Target: DUF4232 domain-containing protein from uncultured Jatrophihabitans sp.

Target sequence: MSSAAPRSTCTNVTVRVIRGSAAQGIEFAALQFSNAGKKACELYGYPMATLRLQGKQIGTPAQPATTATSAMKLAPGGTAESRLVDYVSCQAPLSDSVRVVVPGSTIHTVRPAQLRACVLRVGKLGQPE

Starting design, a minibinder: PDFEGMSKKELRKVLRELQKELREVRAQKSSKASRAREREILREITDVHYLIYELNVAERRAQ

In silico complex, binder last:
Amino acid sequence: MSSAAPRSTCTNVTVRVIRGSAAQGIEFAALQFSNAGKKACELYGYPMATLRLQGKQIGTPAQPATTATSAMKLAPGGTAESRLVDYVSCQAPLSDSVRVVVPGSTIHTVRPAQLRACVLRVGKLGQPE
Amino acid sequence: PDFEGMSKKELRKVLRELQKELREVRAQKSSKASRAREREILREITDVHYLIYELNVAERRAQ
């Protein structure tokens, strides 16, 4: 494995998954990454997100929706958000959870989420809405 | 396709064209090729919706 992008410097990150709006067969969810440490840190890259059902992966990991550089500096208590976007008008099963990997990191967790693994995309880091 | 530099107006035009292509592909007899094309169109529709959403957020924040 070659090293290509900087690794994130955030080592104490909490992850929340917040169900967003739906319209026209498109559903959004927010992946929120909060710096729970005492020092400012940076997140680099896109998160990984893989839907699960009854302990098993369904579908492929979410792929970036853009080629834009994704990076954000977080003060202590600061939060970055990446949007998970799915076109849900398909026959894929509904997940019960999502495994999320913090951008540029090995930190991961599983959170409740009801999404379909039809065409799962993930956006760059930005401010929470 | 390079959607990332487009305005909302341009993205909406692309979305209409993609939706038209989706309907055309879905009207074809199902095959490996038609299903692959359908998935590609759905990926593009999804990316366009993401970009429109991000532009809407940026506009709200500018107000």

Nothing described here was made or tested in a lab; the structures, rankings and binding effects are all computed.

### Step 1: E4D/R60Q

E4D came together with R60Q, and the pair ranked far lower than the parent, here the starting design, which was kept. In the parent, E4 sits in a binder loop, packing against the target's T66 and T67 and hydrogen bonding to T67, including its backbone. R60, on helix 2, forms a salt bridge with the target's E129. No reliable placement was predicted for either new side chain. D4 keeps the charge but is shorter, and Q60 loses its charge, so both contacts may have weakened; the pair doesn't show which edit mattered more.

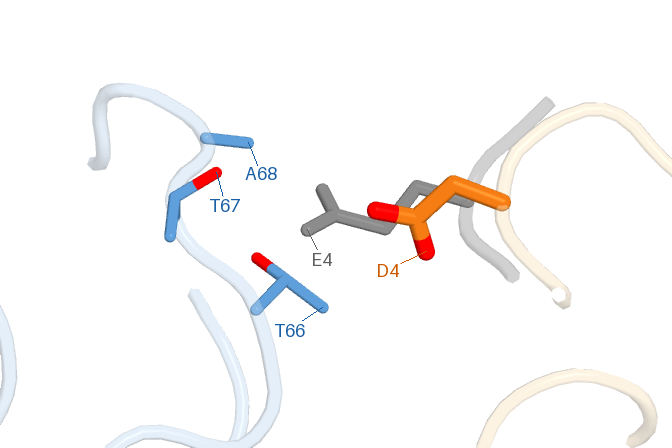
E4D beside the target's T66, T67 and A68, with the old side chain in gray, the new one in orange and the target's residues in blue. These views use one predicted model apiece and draw its polar contacts as dashes; the text counts only contacts that most of the models share.

### Step 2: Y50E

Changing Y50 to E sent computed binding down sharply, and the parent stayed in place. Y50 is on helix 2, where it packs against the target's A65, T66, V85 and G123 and hydrogen bonds to the backbone of K124. The position of E50 could not be predicted with confidence. A likely reason for the drop is that E50 puts a negative charge into a largely nonpolar patch.

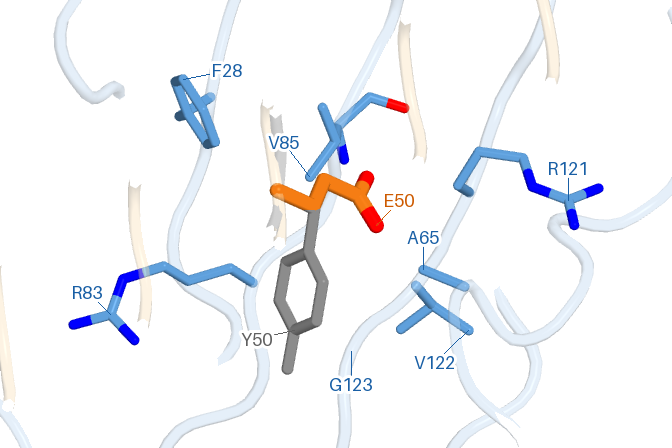
Y50E, laid onto the parent's pose, near the target's A65, V85, V122 and G123.

### Step 3: R26Y/Y53W

R26Y and Y53W were made together, and the double variant ranked much worse, so the parent was unchanged. R26, on helix 1, only grazes the target's Y87 and S89. Y53, on helix 2, does more: it packs against F28 and R83 of the target and hydrogen bonds to R83 and E129. The new side chains had no dependable placement. W53 is bulkier than Y53 and may fit poorly between those residues, but the share owed to R26Y is unknown.

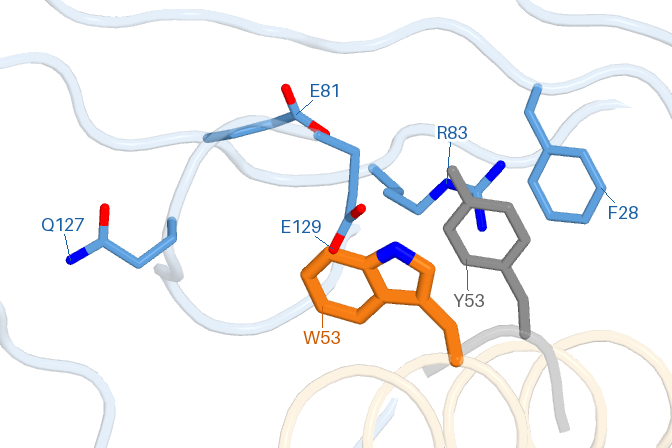
Y53W near the target's F28, R83, Q127 and E129.

### Step 4: E4N

With E4N as the only edit, the design was predicted to bind far worse, and the parent was retained. The loop residue E4 was again the one touching the target's T66 and T67, with hydrogen bonds to T67. Where N4 would sit is uncertain. N is polar but shorter than E and uncharged, so it may not replace those contacts.

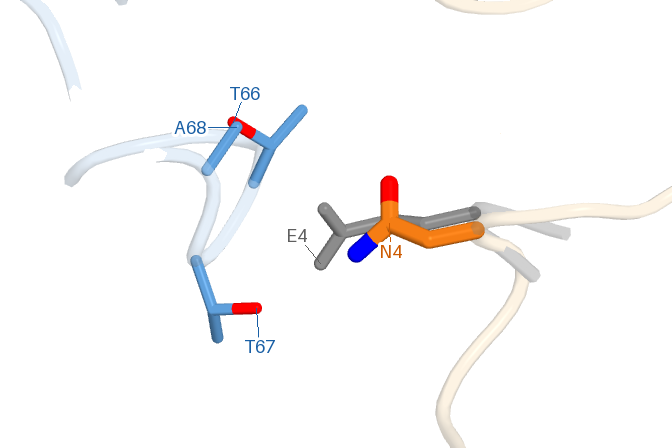
E4N, laid onto the parent's pose, near the target's T66, T67 and A68.

### Step 5: R26K/Y53W

R26K was joined with Y53W, and the variant fell far below the parent, which carried on. K26 keeps the positive charge of R26 at a helix 1 position with only slight contact to the target's Y87 and S89. At position 53, W again took the place of a Y that packs against the target's F28 and R83 and hydrogen bonds to R83 and E129. Neither replacement was placed with confidence. The larger W53 may be a poor fit, though no step so far has tested it alone.

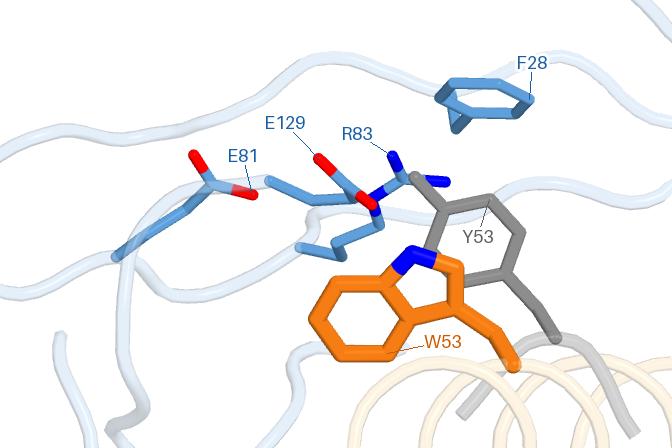
Y53W near the target's F28, E81, R83 and E129.

### Step 6: R43F/R61E

For R43F with R61E, the computed ranking dropped a long way, and the parent was not replaced. Both residues are on helix 2. R43 lies close to the target's R121, a pairing of like charges. R61 is also near a like charge, R83, but it packs against the target's Q127 and hydrogen bonds to the backbone of Q127 and P128. The pose of the variant was not trustworthy. Reversing the charge at 61 probably disturbed those contacts, while the effect of F43 can't be separated out.

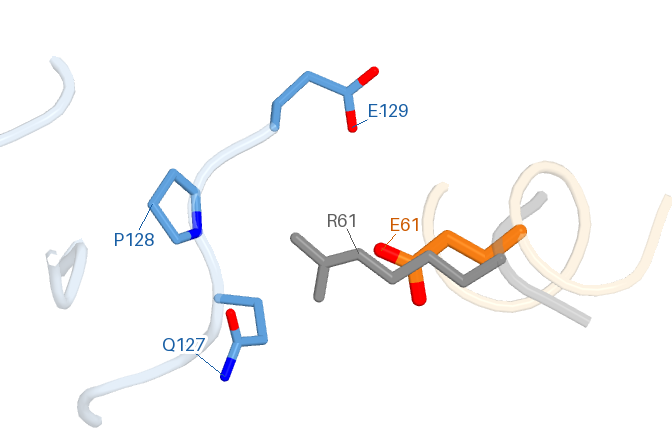
R61E near the target's Q127, P128 and E129.

### Step 7: V57Y

The single edit V57Y was expected to hurt binding badly, so the parent remained. V57 is on helix 2 and packs against the target's E129. The prediction gave no firm position for Y57. The likeliest reason is size: Y is much larger than V, and the space beside E129 may not hold it.

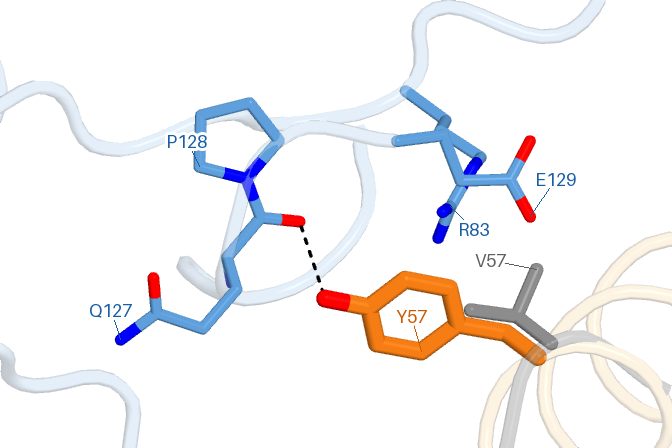
V57Y near the target's R83, Q127, P128 and E129.

### Step 8: L51R

L51R ranked worse than the parent, a plain loss, and was not carried forward. L51, on helix 2, makes only light contact with the target's T66, and R51 has no lasting contact with the target at all. Elsewhere, the binder's R61 gained a salt bridge with the target's E129, but E4 lost its packing on T66 and its hydrogen bonds to T67. The loss of the E4 contacts may account for the lower rank.

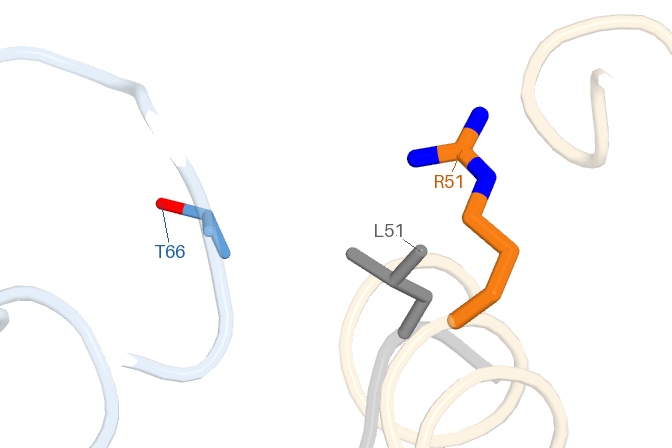
L51R near the target's T66.

### Step 9: L42V

Swapping L42 for V was predicted to weaken binding greatly, and the parent held its place. L42 is on helix 2, packed against the target's Y87 and V119. No confident position was found for V42. V is nonpolar like L but smaller, so it may fill the space against Y87 and V119 less well.

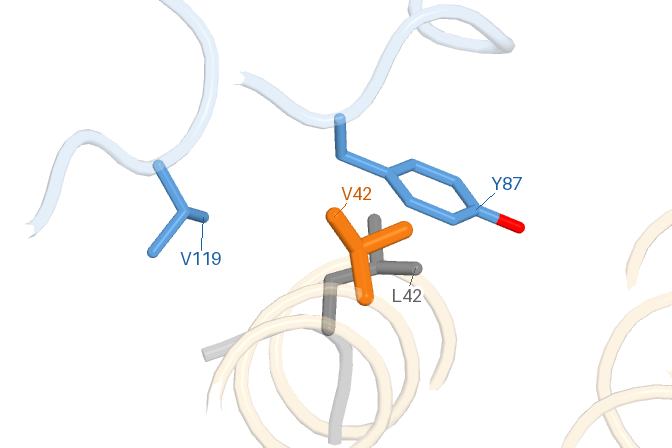
L42V near the target's Y87 and V119.

### Step 10: D47E/Y53D

D47E and Y53D together put the design far down the ranking, and the parent was kept. D47, on helix 2, packs against the target's A65 and forms a salt bridge with R121. Y53 packs against the target's F28 and R83 and hydrogen bonds to R83 and E129. The new contacts are unknown. D53 brings a negative charge close to E129, which may be repelled, but the longer E47 could also have contributed.

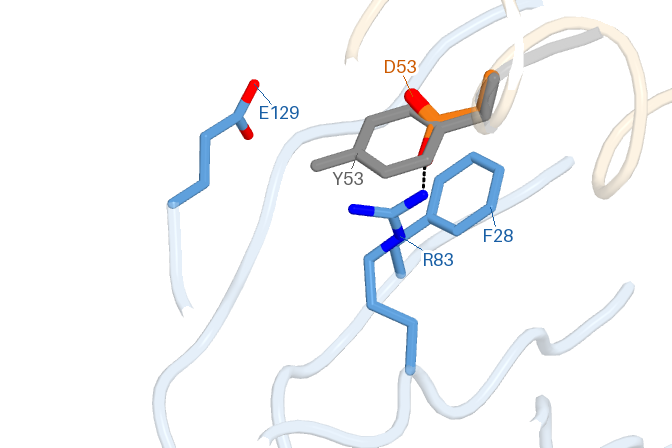
Y53D near the target's F28, R83 and E129.

### Step 11: E4L/L42W

The combination of E4L and L42W ranked much lower, leaving the parent as it was. E4 supplies the loop's hydrogen bonds to the target's T67 and packs against T66 and T67, while L42 packs against Y87 and V119 from helix 2. Neither new side chain could be placed reliably. L4 can't form the side-chain hydrogen bonds that E4 can, and W42 is much bulkier than L42; either change could plausibly be at fault.

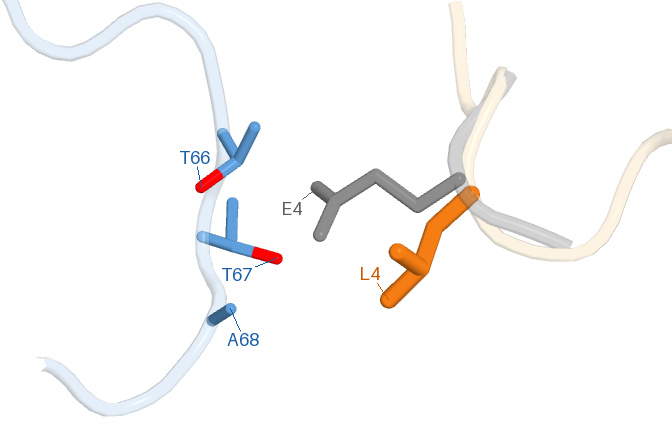
E4L, laid onto the parent's pose, near the target's T66, T67 and A68.

### Step 12: Q19R/Y53K

Q19R with Y53K ranked far higher than the starting design and became the new parent. Q19, on helix 1, had no steady contact with the target; R19 hydrogen bonds to the backbone of the target's Q24. On helix 2, K53 still packs against F28 and R83, as Y53 did, but trades the hydrogen bonds to R83 and E129 for a salt bridge with E129. The opposite charges of K53 and E129 may help, though the gain can't be divided between the two edits.

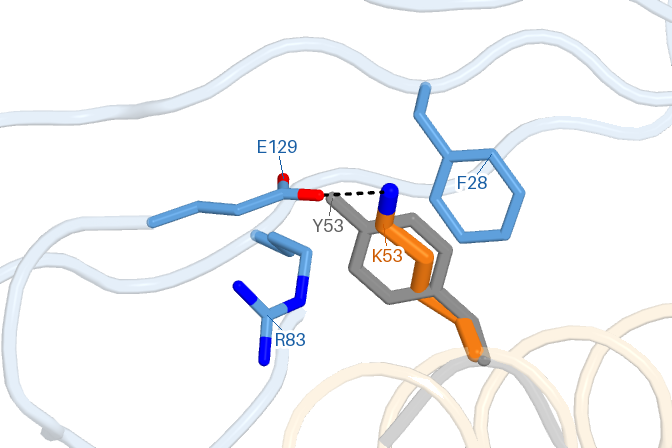
Y53K near the target's F28, R83 and E129.

### Step 13: L42S/L51Q

L42S and L51Q, made on the new parent, cut computed binding heavily, and that parent stayed. Here L42 packs against the target's Y87, and L51 just reaches T66. The variant's contacts could not be read with confidence. Both edits replace a nonpolar side chain with a polar one, and S42 is also much smaller, so the packing on Y87 was probably lost; Q51 may have added to the harm.

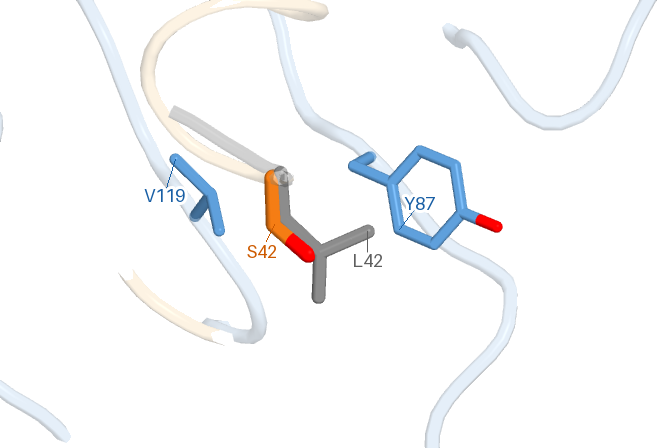
L42S, laid onto the parent's pose, near the target's Y87 and V119.

### Step 14: R61I

R61I, a lone edit, ranked far worse, and the parent did not change. R61 lies late in helix 2, packing against the target's Q127 and hydrogen bonding to the backbone of Q127 and P128. I61 had no reliable position. Its nonpolar side chain can't form hydrogen bonds, which probably explains much of the drop.

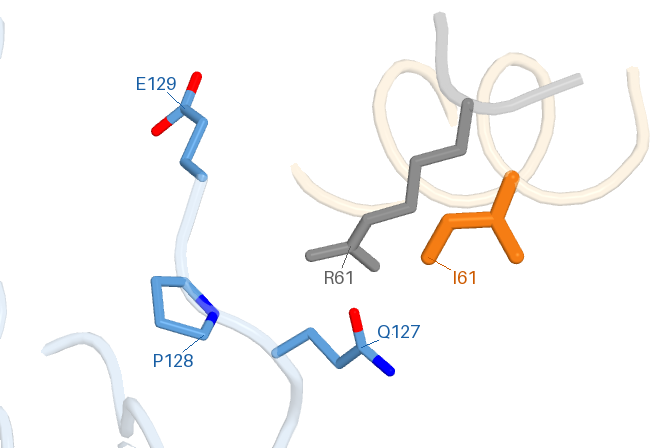
R61I, laid onto the parent's pose, near the target's Q127, P128 and E129.

### Step 15: E54K

E54K was expected to hurt binding severely, so the parent was kept. On helix 2, E54 forms a salt bridge with the target's R83. K54 was not placed with confidence, but it reverses the charge, and two positive groups near each other would likely repel where there had been attraction.

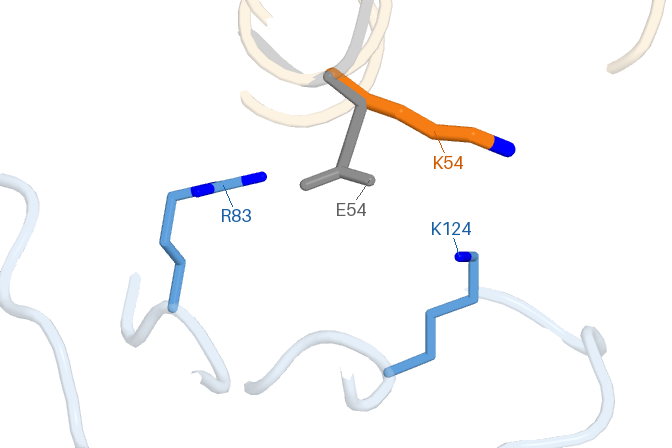
E54K, laid onto the parent's pose, near the target's R83 and K124.

### Step 16: D47W/V57D

D47W combined with V57D ranked far below the parent, which went on unchanged. D47 forms a salt bridge with the target's R121 and packs against A65; V57 packs against E129. The placement of both new residues is unclear. W47 has no charge to pair with R121, and D57 sets a negative charge beside E129, so each edit could be harmful, in proportions that remain unknown.

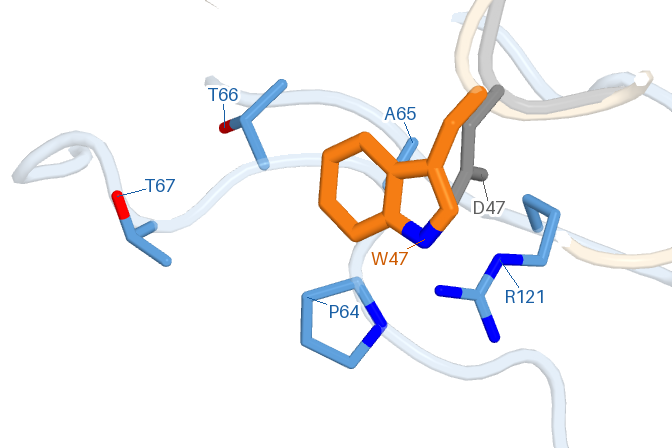
D47W, laid onto the parent's pose, near the target's A65, T66 and R121.

### Step 17: Y50F/L51I

Y50F and L51I together gave a much lower predicted ranking, and the parent was retained. Y50 packs against the target's A65, T66, V85 and G123 and hydrogen bonds to the backbone of K124, while L51 has slight contact with T66. F50 and I51 are both nonpolar and close in size to what they replaced. The contacts don't explain such a large drop, nor do they show which edit caused it.

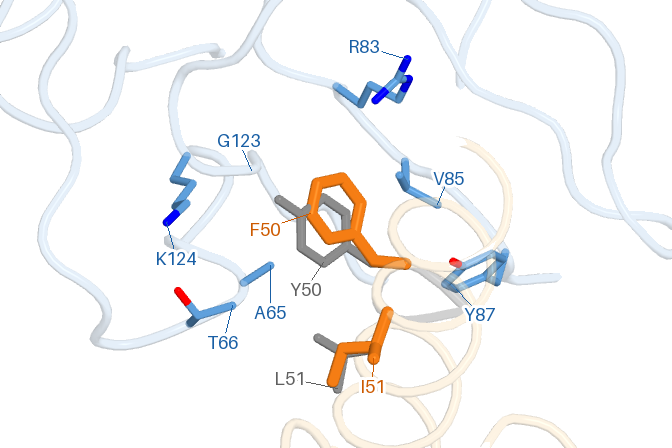
Y50F and L51I near the target's A65, T66, V85 and K124.

### Step 18: Y50L

Y50L ranked better than the parent, a plain gain, and replaced it. L50 packs against the target's V85, V122 and G123, giving up Y50's contacts with A65 and T66 and its hydrogen bond to the backbone of K124. Around it, E4 exchanged its hydrogen bonds to T67 for a salt bridge with K124 and packing on A68, and L42 added packing on S89. R19 lost its hydrogen bond to Q24. A smaller nonpolar side chain may suit the V85 and V122 patch.

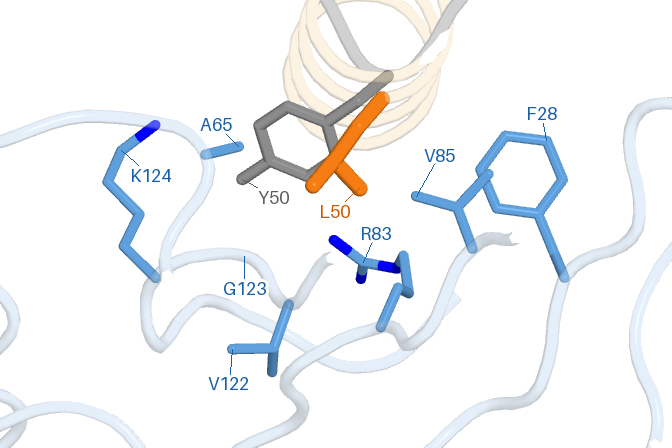
Y50L near the target's V85, V122, G123 and K124.

### The final design

The design from step 18, carrying Q19R, Y53K and Y50L, is the overall best and ranks far higher than the starting design.

Final design: PDFEGMSKKELRKVLRELRKELREVRAQKSSKASRAREREILREITDVHLLIKELNVAERRAQ

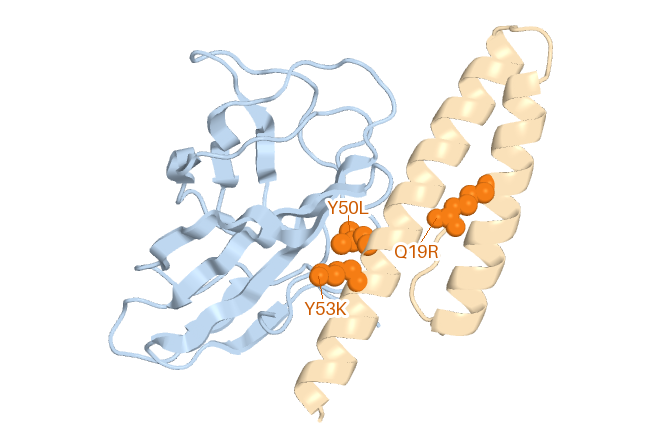
The whole final complex, with the target in pale blue, the binder in pale orange, and the side chains that differ from the start as orange spheres.

### What this target wants from a binder

The predictions favor a helix 2 that combines nonpolar packing with well-placed charges, supported by one loop residue.

At 42, L packs against the target's Y87 and S89. V alone ranked far worse, and S and W also failed, though each with a second edit. At 50, L is the best choice seen, beside V85, V122 and G123; E should be avoided, and F remains unsettled because it was tried only with L51I. L is also favored at 51, where R ranked worse on its own.

Charge should answer charge. The predictions favor K53 and R60 facing E129, D47 facing R121, and E54 facing K124 in the final design. E54K was harmful alone; the evidence at 47, 53 and 60 comes only from paired edits. R61 should keep its contacts with Q127, since I ranked far worse.

E4 calls for both length and charge: N failed alone, and D and L failed in pairs. At 57, a small nonpolar V is favored over Y, and probably over D. The value of R19 is uncertain, as its contact with the target did not last into the final design.